# Nanobody variants against PhnH

A phenylalanine projects from a helix of PhnH, a phosphonate C-P lyase system protein from Hyphomicrobiales, into the face of the starting nanobody. Every verdict on binding here comes from scoring the interface of a predicted structure, so neither structures nor outcomes are measured.

Target sequence: MESAILEGAFAAPVFDSQAAFRAILAALAEPGTAHRLPASAPPAPLSPTAGSIALSLCDHETPVAIDPAFRAAAPWITFHTGAPVTDDRTAARFAFLSGLDTIPPGFGVGDDLYPDRSATLVAPIRLEGRRMTLSGPGIDGTRTIAASFTDAFLDGWAANRALFPRGLDLILVDEISGAVLALPRTTEVTCTSR

Starting nanobody: QVQLQESGGGLVQPGGSLRLSCAASGFTFSKYSLNWVRQAPGEGREWVSSITAGEGTTYYADSVKGRFTIARDNVKNTLYLLMDSLKSDDTAVYYCARKSGSPRTGGPPGLSWGQGTQVTVSS

Here is the predicted structure of the unmutated complex.
């Protein structure tokens, strides 16, 4: 397990890191669209796709919070990104979550002067289940996706959207398919079956 | 320009101790995580230890845990590896390394490495 720390980053670092970064930017620009990243192999149970997101977005200027389930990946993230690992949610610029039943409390949402000084949460979902209607910037009209969001998550997301221009952003990973999609703070999510 | 220069290696008997140093320049030392990596003859590189920015959280490979200590002096811009209870398996060239940059900031991918310092544990 420990010997994997040097291993598991991108196979073609220049090409793969640029491809991953472009895919994440595209996901943010068109919320709810599915994207694939070049794979990485972080220490389990951090997923290959979540590892690729870390390699693409994290650096020495971005403190990272990591859920306890992923503690084996902390030295891997430190080595390959240089990012400080923090237990202080208010300081975290990125968080790697093991679940998304609710939006966890305590992460920075920015302030009125600098609303973009906030956390981005990287979290698992399944792109199956109830139909969700997305709208907002980057969406022409509405977009429909199937997603495993709970009612508690949807309530928290509506509360997050109400903080605009402050708030959290989400990068969501279907760990089975490897699909990545994003929910910027401006994206409205409603469920027709509620 | 990032520069990392290791020193302090040498020949030592099993059970002995060494202190490695890595002098750093060309960047704001206290803001970066730093790493020790080693390479034994004929083998791939092996991660040894990391220390995060600032006063630093430390991580160790199982093979060195309890015997090696990573430390940083942010005033002198120097990274250290204190090695105790050395074994023949610790024979390697030891490198210090720093992450070069990220796609987010536009820096080059990969790591900045020193030239290495040889540690030989032999009776």
């Amino acid at each position: 397990m420990e010997s994997a720390i040097l291993e598991g980053a991108f196979a073609a670092p220049v090409f793969d890191s640029q491809a991953a970064f472009r895919a994440i930017l595209a996901a943010l620009a068109e919320p709810g669209t599915a994207h694939r990243l070049p794979a990485s192999a972080p220490p389990a149970p951090l997923s290959p796709t979540a590892g690729s997101i870390a390699l693409s977005l994290c650096d020495h200027e971005t403190p990272v919070a990591i859920d306890p389930a992923f503690r084996a990946a902390a030295p891997w993230i430190t080595f390959h990104t240089g990012a400080p690992v923090t237990d202080d949610r208010t300081a975290a610029r990125f968080a790697f979550l093991s679940g998304l039943d609710t939006i966890p409390p305590g992460f920075g949402v920015g302030d009125d002067l600098y609303p973009d000084r906030s956390a981005t949460l990287v979290a698992p979902i399944r792109l199956e289940g109830r139909r969700m209607t997305l709208s907002g910037p980057g969406i022409d009209g509405t977009r429909t996706i199937a997603a495993s969001f709970t009612d508690a998550f949807l309530d928290g997301w509506a509360a997050n959207r109400a903080l605009f221009p402050r708030g959290l952003d989400l990068i969501l990973v279907d760990e089975i398919s490897g699909a990545v999609l994003a929910l910027p703070r401006t994206t409205e999510v409603t469920c027709t079956s509620r | 320009q990032v520069q990392l220069q290791e020193s302090g290696g040498g020949l030592v008997q099993p059970g002995g101790s060494l202190r490695l140093s890595c002098a750093a320049s060309g960047f704001t030392f206290s803001k970066y995580s730093l790493n020790w990596v080693r390479q034994a003859p004929g083998e791939g590189r092996e991660w040894v230890s990391s220390i995060t920015a600032g006063e630093g959280t430390t991580y160790y490979a199982d093979s060195v845990k309890g015997r090696f200590t990573i430390a940083r002096d942010n005033v002198k811009n120097t990274l250290y590896l204190l090695m105790d209870s050395l074994k023949s398996d610790d024979t390697a060239v030891y490198y210090c390394a720093r992450k070069s940059g990220s796609p987010r900031t536009g820096g080059p991918p990969g790591l900045s490495w020193g030239q290495g310092t040889q540690v030989t544990v032999s009776s």

Numbering is sequential along each chain and follows no antibody scheme. Each step applies its swaps to the running best nanobody.

## CDR2 opposite target Phe79

Step 1 is S50Q, and the predicted effect is strongly negative. Binder Ser50 only grazes target Thr78 and Phe79, and with glutamine there is no reliable model of the complex. A longer side chain may not fit against this helix.

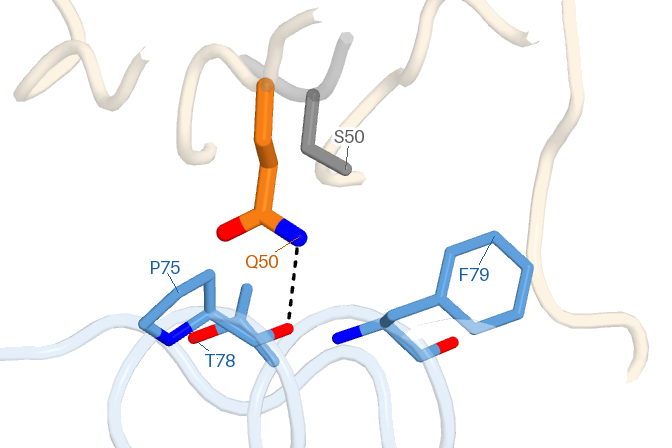
S50Q beside target Pro75, Thr78 and Phe79, with the old side chain gray, the new one orange and the target blue. Each close-up shows one of several predicted models, with close polar atoms joined by dashes; the description keeps to bonds found in a majority of the models.

Step 2, S50R, is expected to reduce affinity sharply. Again the nanobody cannot be placed with confidence. Arginine plausibly forces both bulk and an unpaired charge into the space that serine occupies.

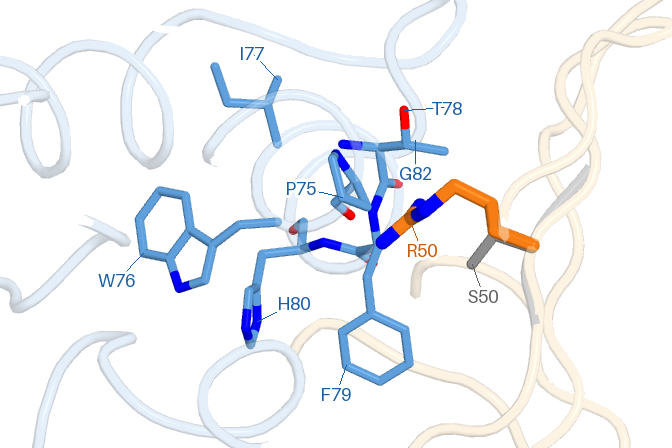
S50R laid onto the earlier pose, near target Pro75, Thr78, Phe79 and His80.

## The loops around target Asp59 and His60

Step 3 combines S33H + P103F + R104N, and predicted affinity is far lower. In the running best, binder Ser33 hydrogen-bonds to the target's Gly82 backbone, binder Pro103 rests on target Ser17, Phe21 and Ser56, and binder Arg104 forms salt bridges with target Asp59 and Glu61. The swaps enlarge compact residues and remove a complementary charge, but without a trustworthy pose the loss cannot be apportioned.

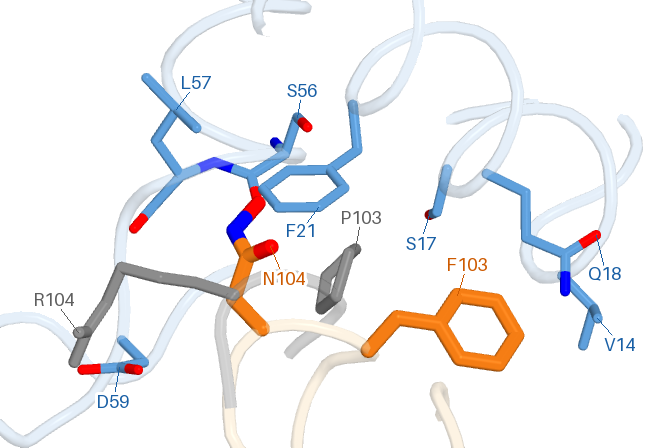
R104N and P103F with target Ser17, Phe21, Ser56 and Asp59.

With Y32L + S50G + Y59L in step 4, the modelled interface deteriorates severely. The swaps remove binder Tyr32, which hydrogen-bonds to target His60, and binder Tyr59, which lies against target Ala74 and Pro75. Leucine has neither ring nor hydroxyl, and glycine may loosen CDR2. No dependable structure emerges to separate these possibilities, and the start remains the running best.

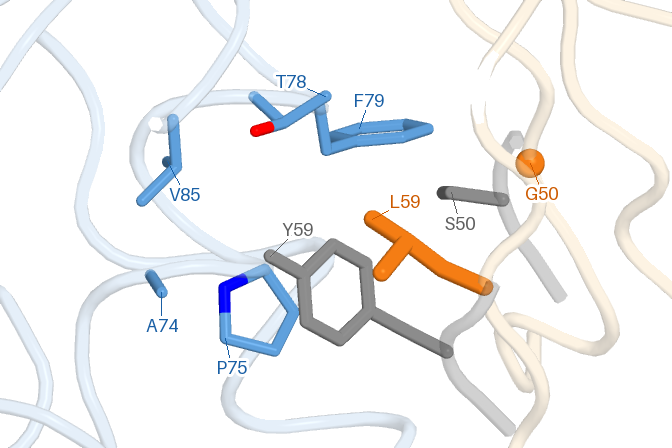
Y59L and S50G with target Ala74, Pro75, Thr78 and Phe79.

## From target Phe79 to Val85

Step 5, T57I, is computed to be favorable. Binder Thr57 in CDR2 has no lasting partner, whereas isoleucine reaches target Val85, a nonpolar pairing that probably explains the gain. Binder Glu55 also picks up a hydrogen bond to target Thr86, and binder Trp47 meets target Glu2. The swap is carried forward.

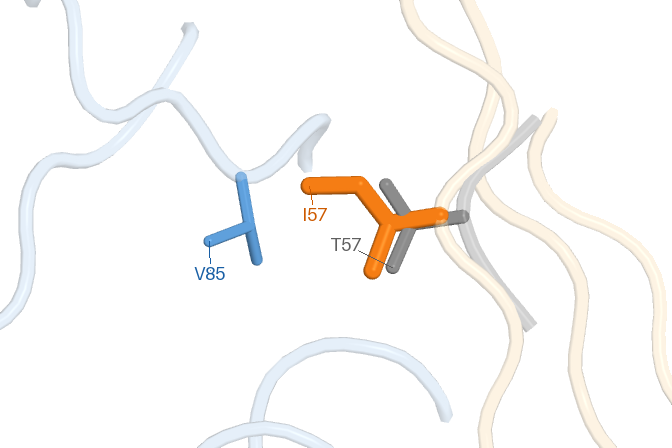
T57I with target Val85.

Step 6 brings N35I + S102Y + L111Y, with a strongly negative predicted effect. Beforehand, binder Asn35 and Leu111 both touch target Phe79, and binder Ser102 hydrogen-bonds to target Asp59. The variant has no convincing placement. Crowding by either tyrosine is possible, though no swap is tested alone.

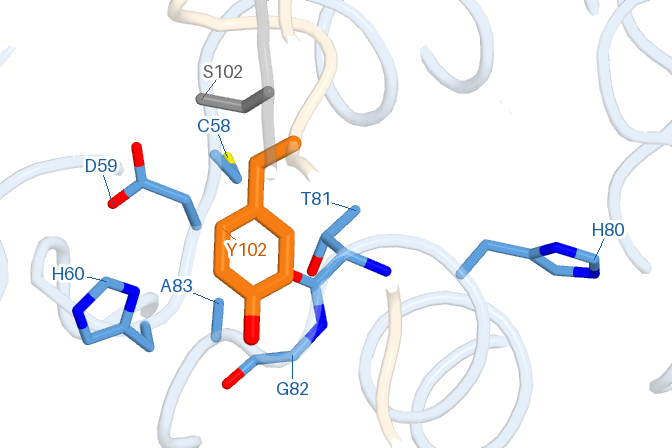
S102Y laid onto the earlier pose, near target Asp59, His60, His80 and Thr81.

Step 7, S33T + I57N + L111F, is expected to enhance affinity. Binder Thr33 keeps the bond to the target's Gly82 backbone and adds contact with target Thr78, while binder Asn57 only brushes target Val85. Binder Phe111 sets an aromatic ring against target Phe79, which may suit it better than leucine does. The step does not show which swap helps, and all three enter the running best.

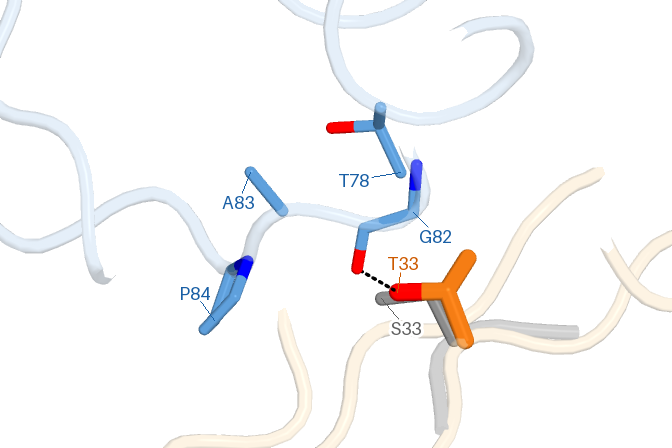
S33T with target Thr78, Gly82, Ala83 and Pro84.

For S50L in step 8, predicted affinity is lower. Leucine contacts target Pro75, Thr78 and Phe79, but binder Val37 loses target Phe79 and binder Thr52 loses target Thr78 and Pro84. The larger residue seems to gain its contacts at its neighbours' expense.

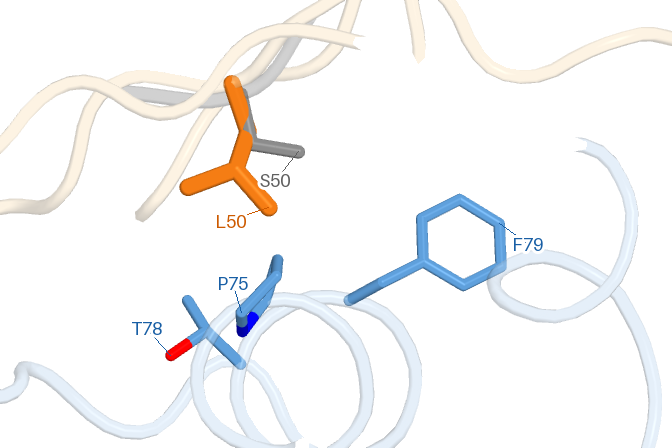
S50L with target Pro75, Thr78 and Phe79.

Step 9, A53G, leaves predicted affinity about level. The methyl group of binder Ala53 only skims target Pro84, so glycine gives up little locally. Farther off, binder Arg104 trades its contacts with target Glu61 and Thr62 for a backbone bond to target Ser56. The running best keeps alanine.

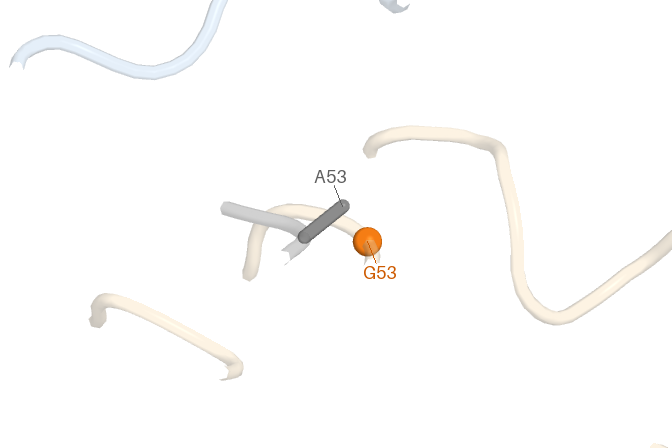
A53G, with no target residue near enough to be drawn.

## CDR3 at target Ser17 and Ser56

Step 10, P103G, is computed to be roughly neutral. Proline's packing against target Ser17, Phe21 and Ser56 gives way to hydrogen bonds from the glycine backbone to those serines. The loop also loses the bond from binder Ser102 to target Asp59 and the salt bridge to target Glu61. Gains and losses appear to cancel, and proline stays.

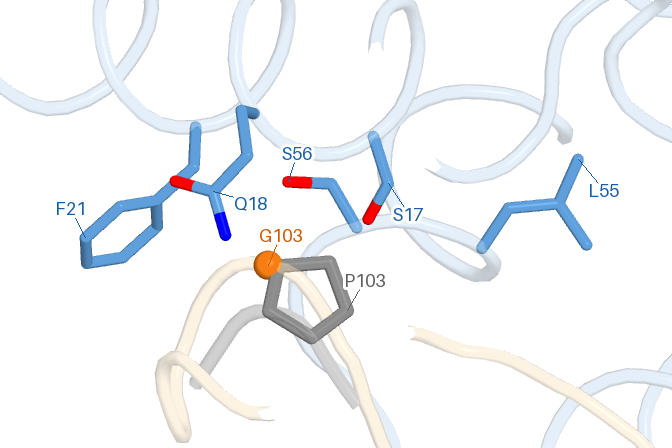
P103G with target Ser17, Phe21 and Ser56.

## CDR1 and CDR2 around target Thr78

In step 11, T33S, the modelled interface improves. Serine gives up target Thr78 but holds the bond to the target's Gly82 backbone. In CDR2, binder Thr52 shifts to target Val85, binder Ala53 settles on target Pro84, and binder Glu55 bonds to the target's Asp87 backbone. The smaller residue may let CDR2 seat better. Serine joins the running best, which suggests that the gain in step 7 comes from I57N, L111F or both.

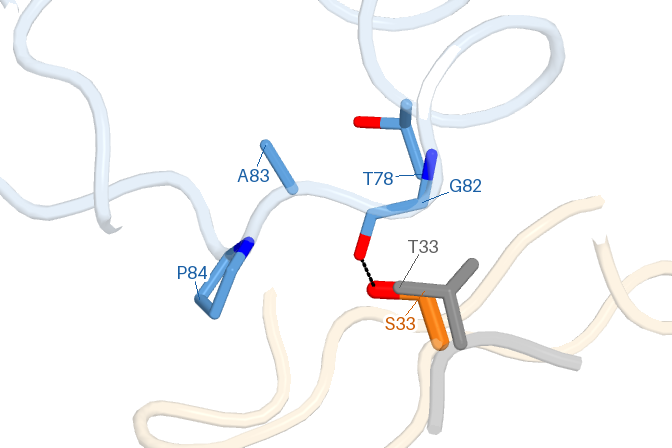
T33S with target Thr78, Gly82, Ala83 and Pro84.

Step 12 is S50T, computed to be highly unfavorable. Threonine presses on target Thr78, and the CDR2 contacts gained in step 11 disappear. A single added methyl group may be enough to displace the loop.

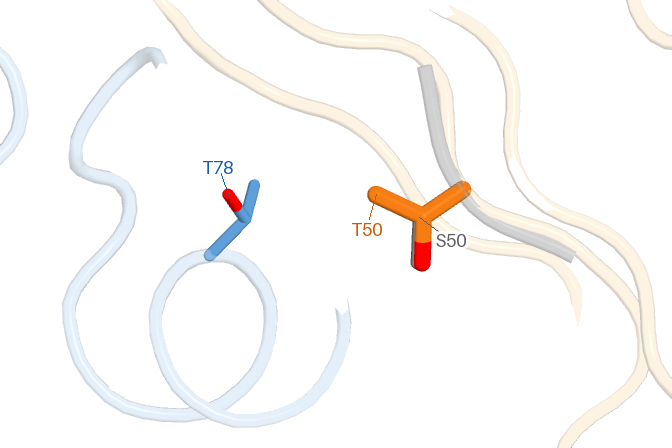
S50T with target Thr78.

The predicted effect of N35D in step 13 is negative. Aspartate still touches target Phe79, but CDR2 loses contacts with target Pro84 and Asp87. Since the side chain's shape hardly changes, the likely cost is burying a negative charge beside an aromatic ring.

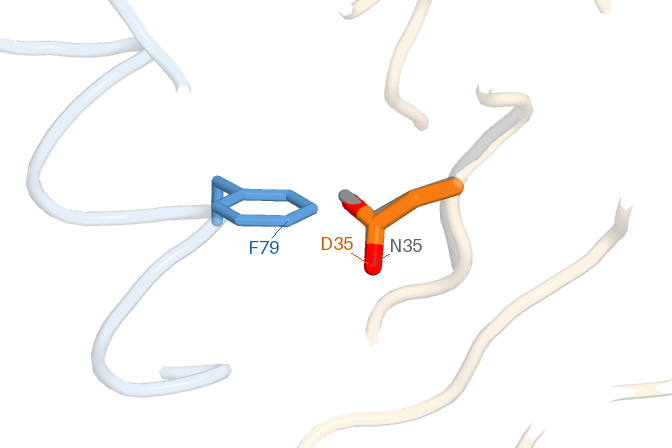
N35D with target Phe79.

Step 14, N35T + N57S + Y59S, is expected to reduce affinity greatly. Binder Thr35 stays on target Phe79, but the hydrogen bond that binder Asn57 now makes to the target's Val85 backbone is lost. Binder Ser59 scarcely reaches target Pro75, where tyrosine covers both that proline and Ala74. The serines are probably too short, although the three effects cannot be separated.

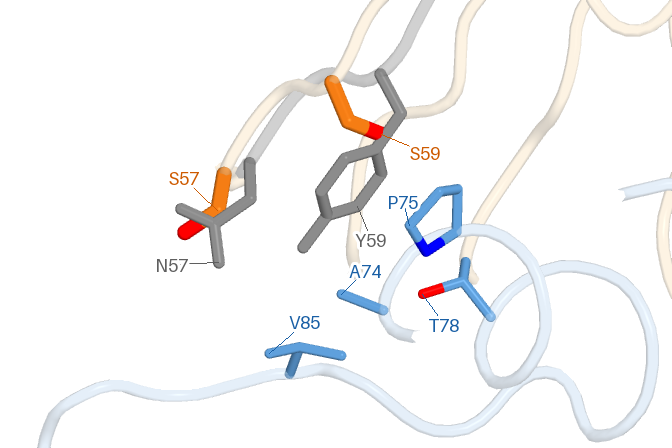
Y59S and N57S with target Ala74, Pro75, Thr78 and Val85.

## The target's acidic loop and the helix around Ser17

Under K31I + Y59H + R104K in step 15, predicted affinity is much lower. Binder Ile31 gains contact with target His60, while binder His59 keeps target Pro75 but loses Ala74. Binder Lys104 pairs with target Asp59 and no longer with Glu61. Arginine's broad guanidinium group may span these acids better, but the other swaps could share the blame.

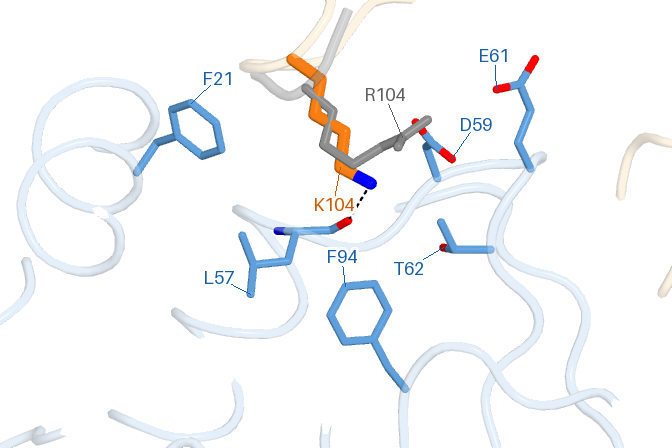
R104K with target Leu57, Asp59, Glu61 and Thr62.

Step 16 makes Y59L + P103L + P109L, and the modelled interface deteriorates markedly. Binder Leu59 loses target Ala74, binder Leu103 exchanges target Ser56 for Gln18, and binder Leu109 loses target Pro13. Leucine seems a poor match for surfaces fitted by rings, and removing both prolines may also slacken CDR3.

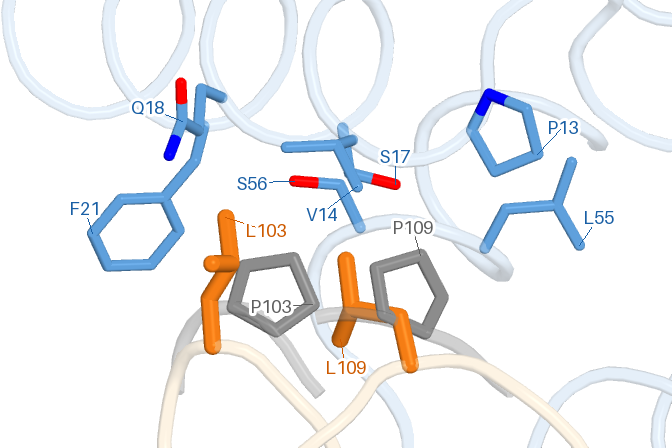
P103L and P109L with target Pro13, Val14, Ser17, Gln18 and Phe21.

Step 17, K31D, has essentially no predicted effect. Lysine and aspartate alike make only glancing contact with target His60, so the charge here probably matters little. CDR2 contacts with target Pro84 and Asp87 lapse without evident cost, so their loss alone cannot explain steps 12 and 13. The swap is not kept.

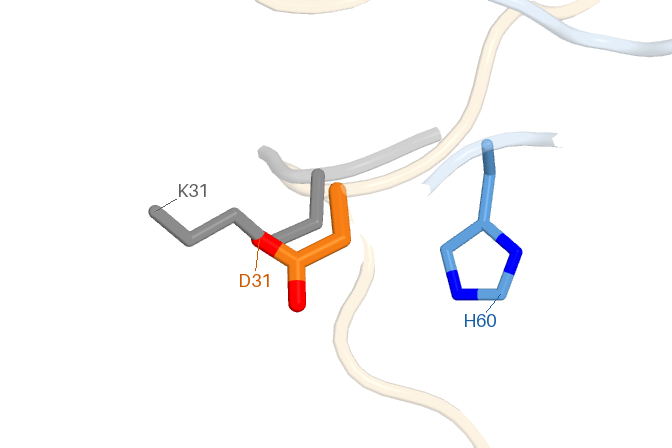
K31D with target His60.

## The whole interface

The best design overall differs from the start by T57N + L111F. Its interface is modelled with confidence, and its predicted affinity is much higher.

Final nanobody: QVQLQESGGGLVQPGGSLRLSCAASGFTFSKYSLNWVRQAPGEGREWVSSITAGEGNTYYADSVKGRFTIARDNVKNTLYLLMDSLKSDDTAVYYCARKSGSPRTGGPPGFSWGQGTQVTVSS

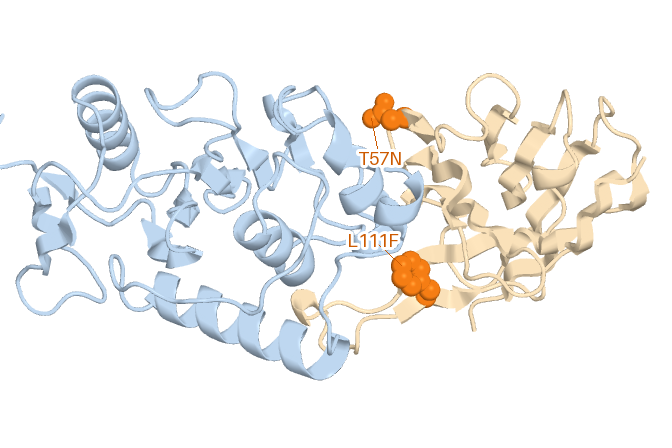
The final complex, with the target pale blue, the binder pale orange and the side chains that differ from the start as orange spheres.

The predictions favor an uncharged surround for target Phe79, made of binder Asn35, Val37 and Phe111, with binder Trp47 and Tyr59 laying aromatic rings over target Pro75. Along the target loop from Gly82 to Asp87 they favor hydrogen-bonding partners: binder Ser33, Glu55 and Asn57. The target's acidic loop is met by binder Tyr32, Ser102 and the positive Arg104, although the evidence for these three and for Tyr59 comes only from combined swaps.

Binder positions 31, 53 and 103 tolerate the single swaps tried there. Binder position 50 is best left as serine, since every larger residue tried is predicted to reduce affinity, even when it adds contacts. The predictions also argue against a negative charge at binder position 35, extra bulk at 33, and replacing several fitted loop residues at once.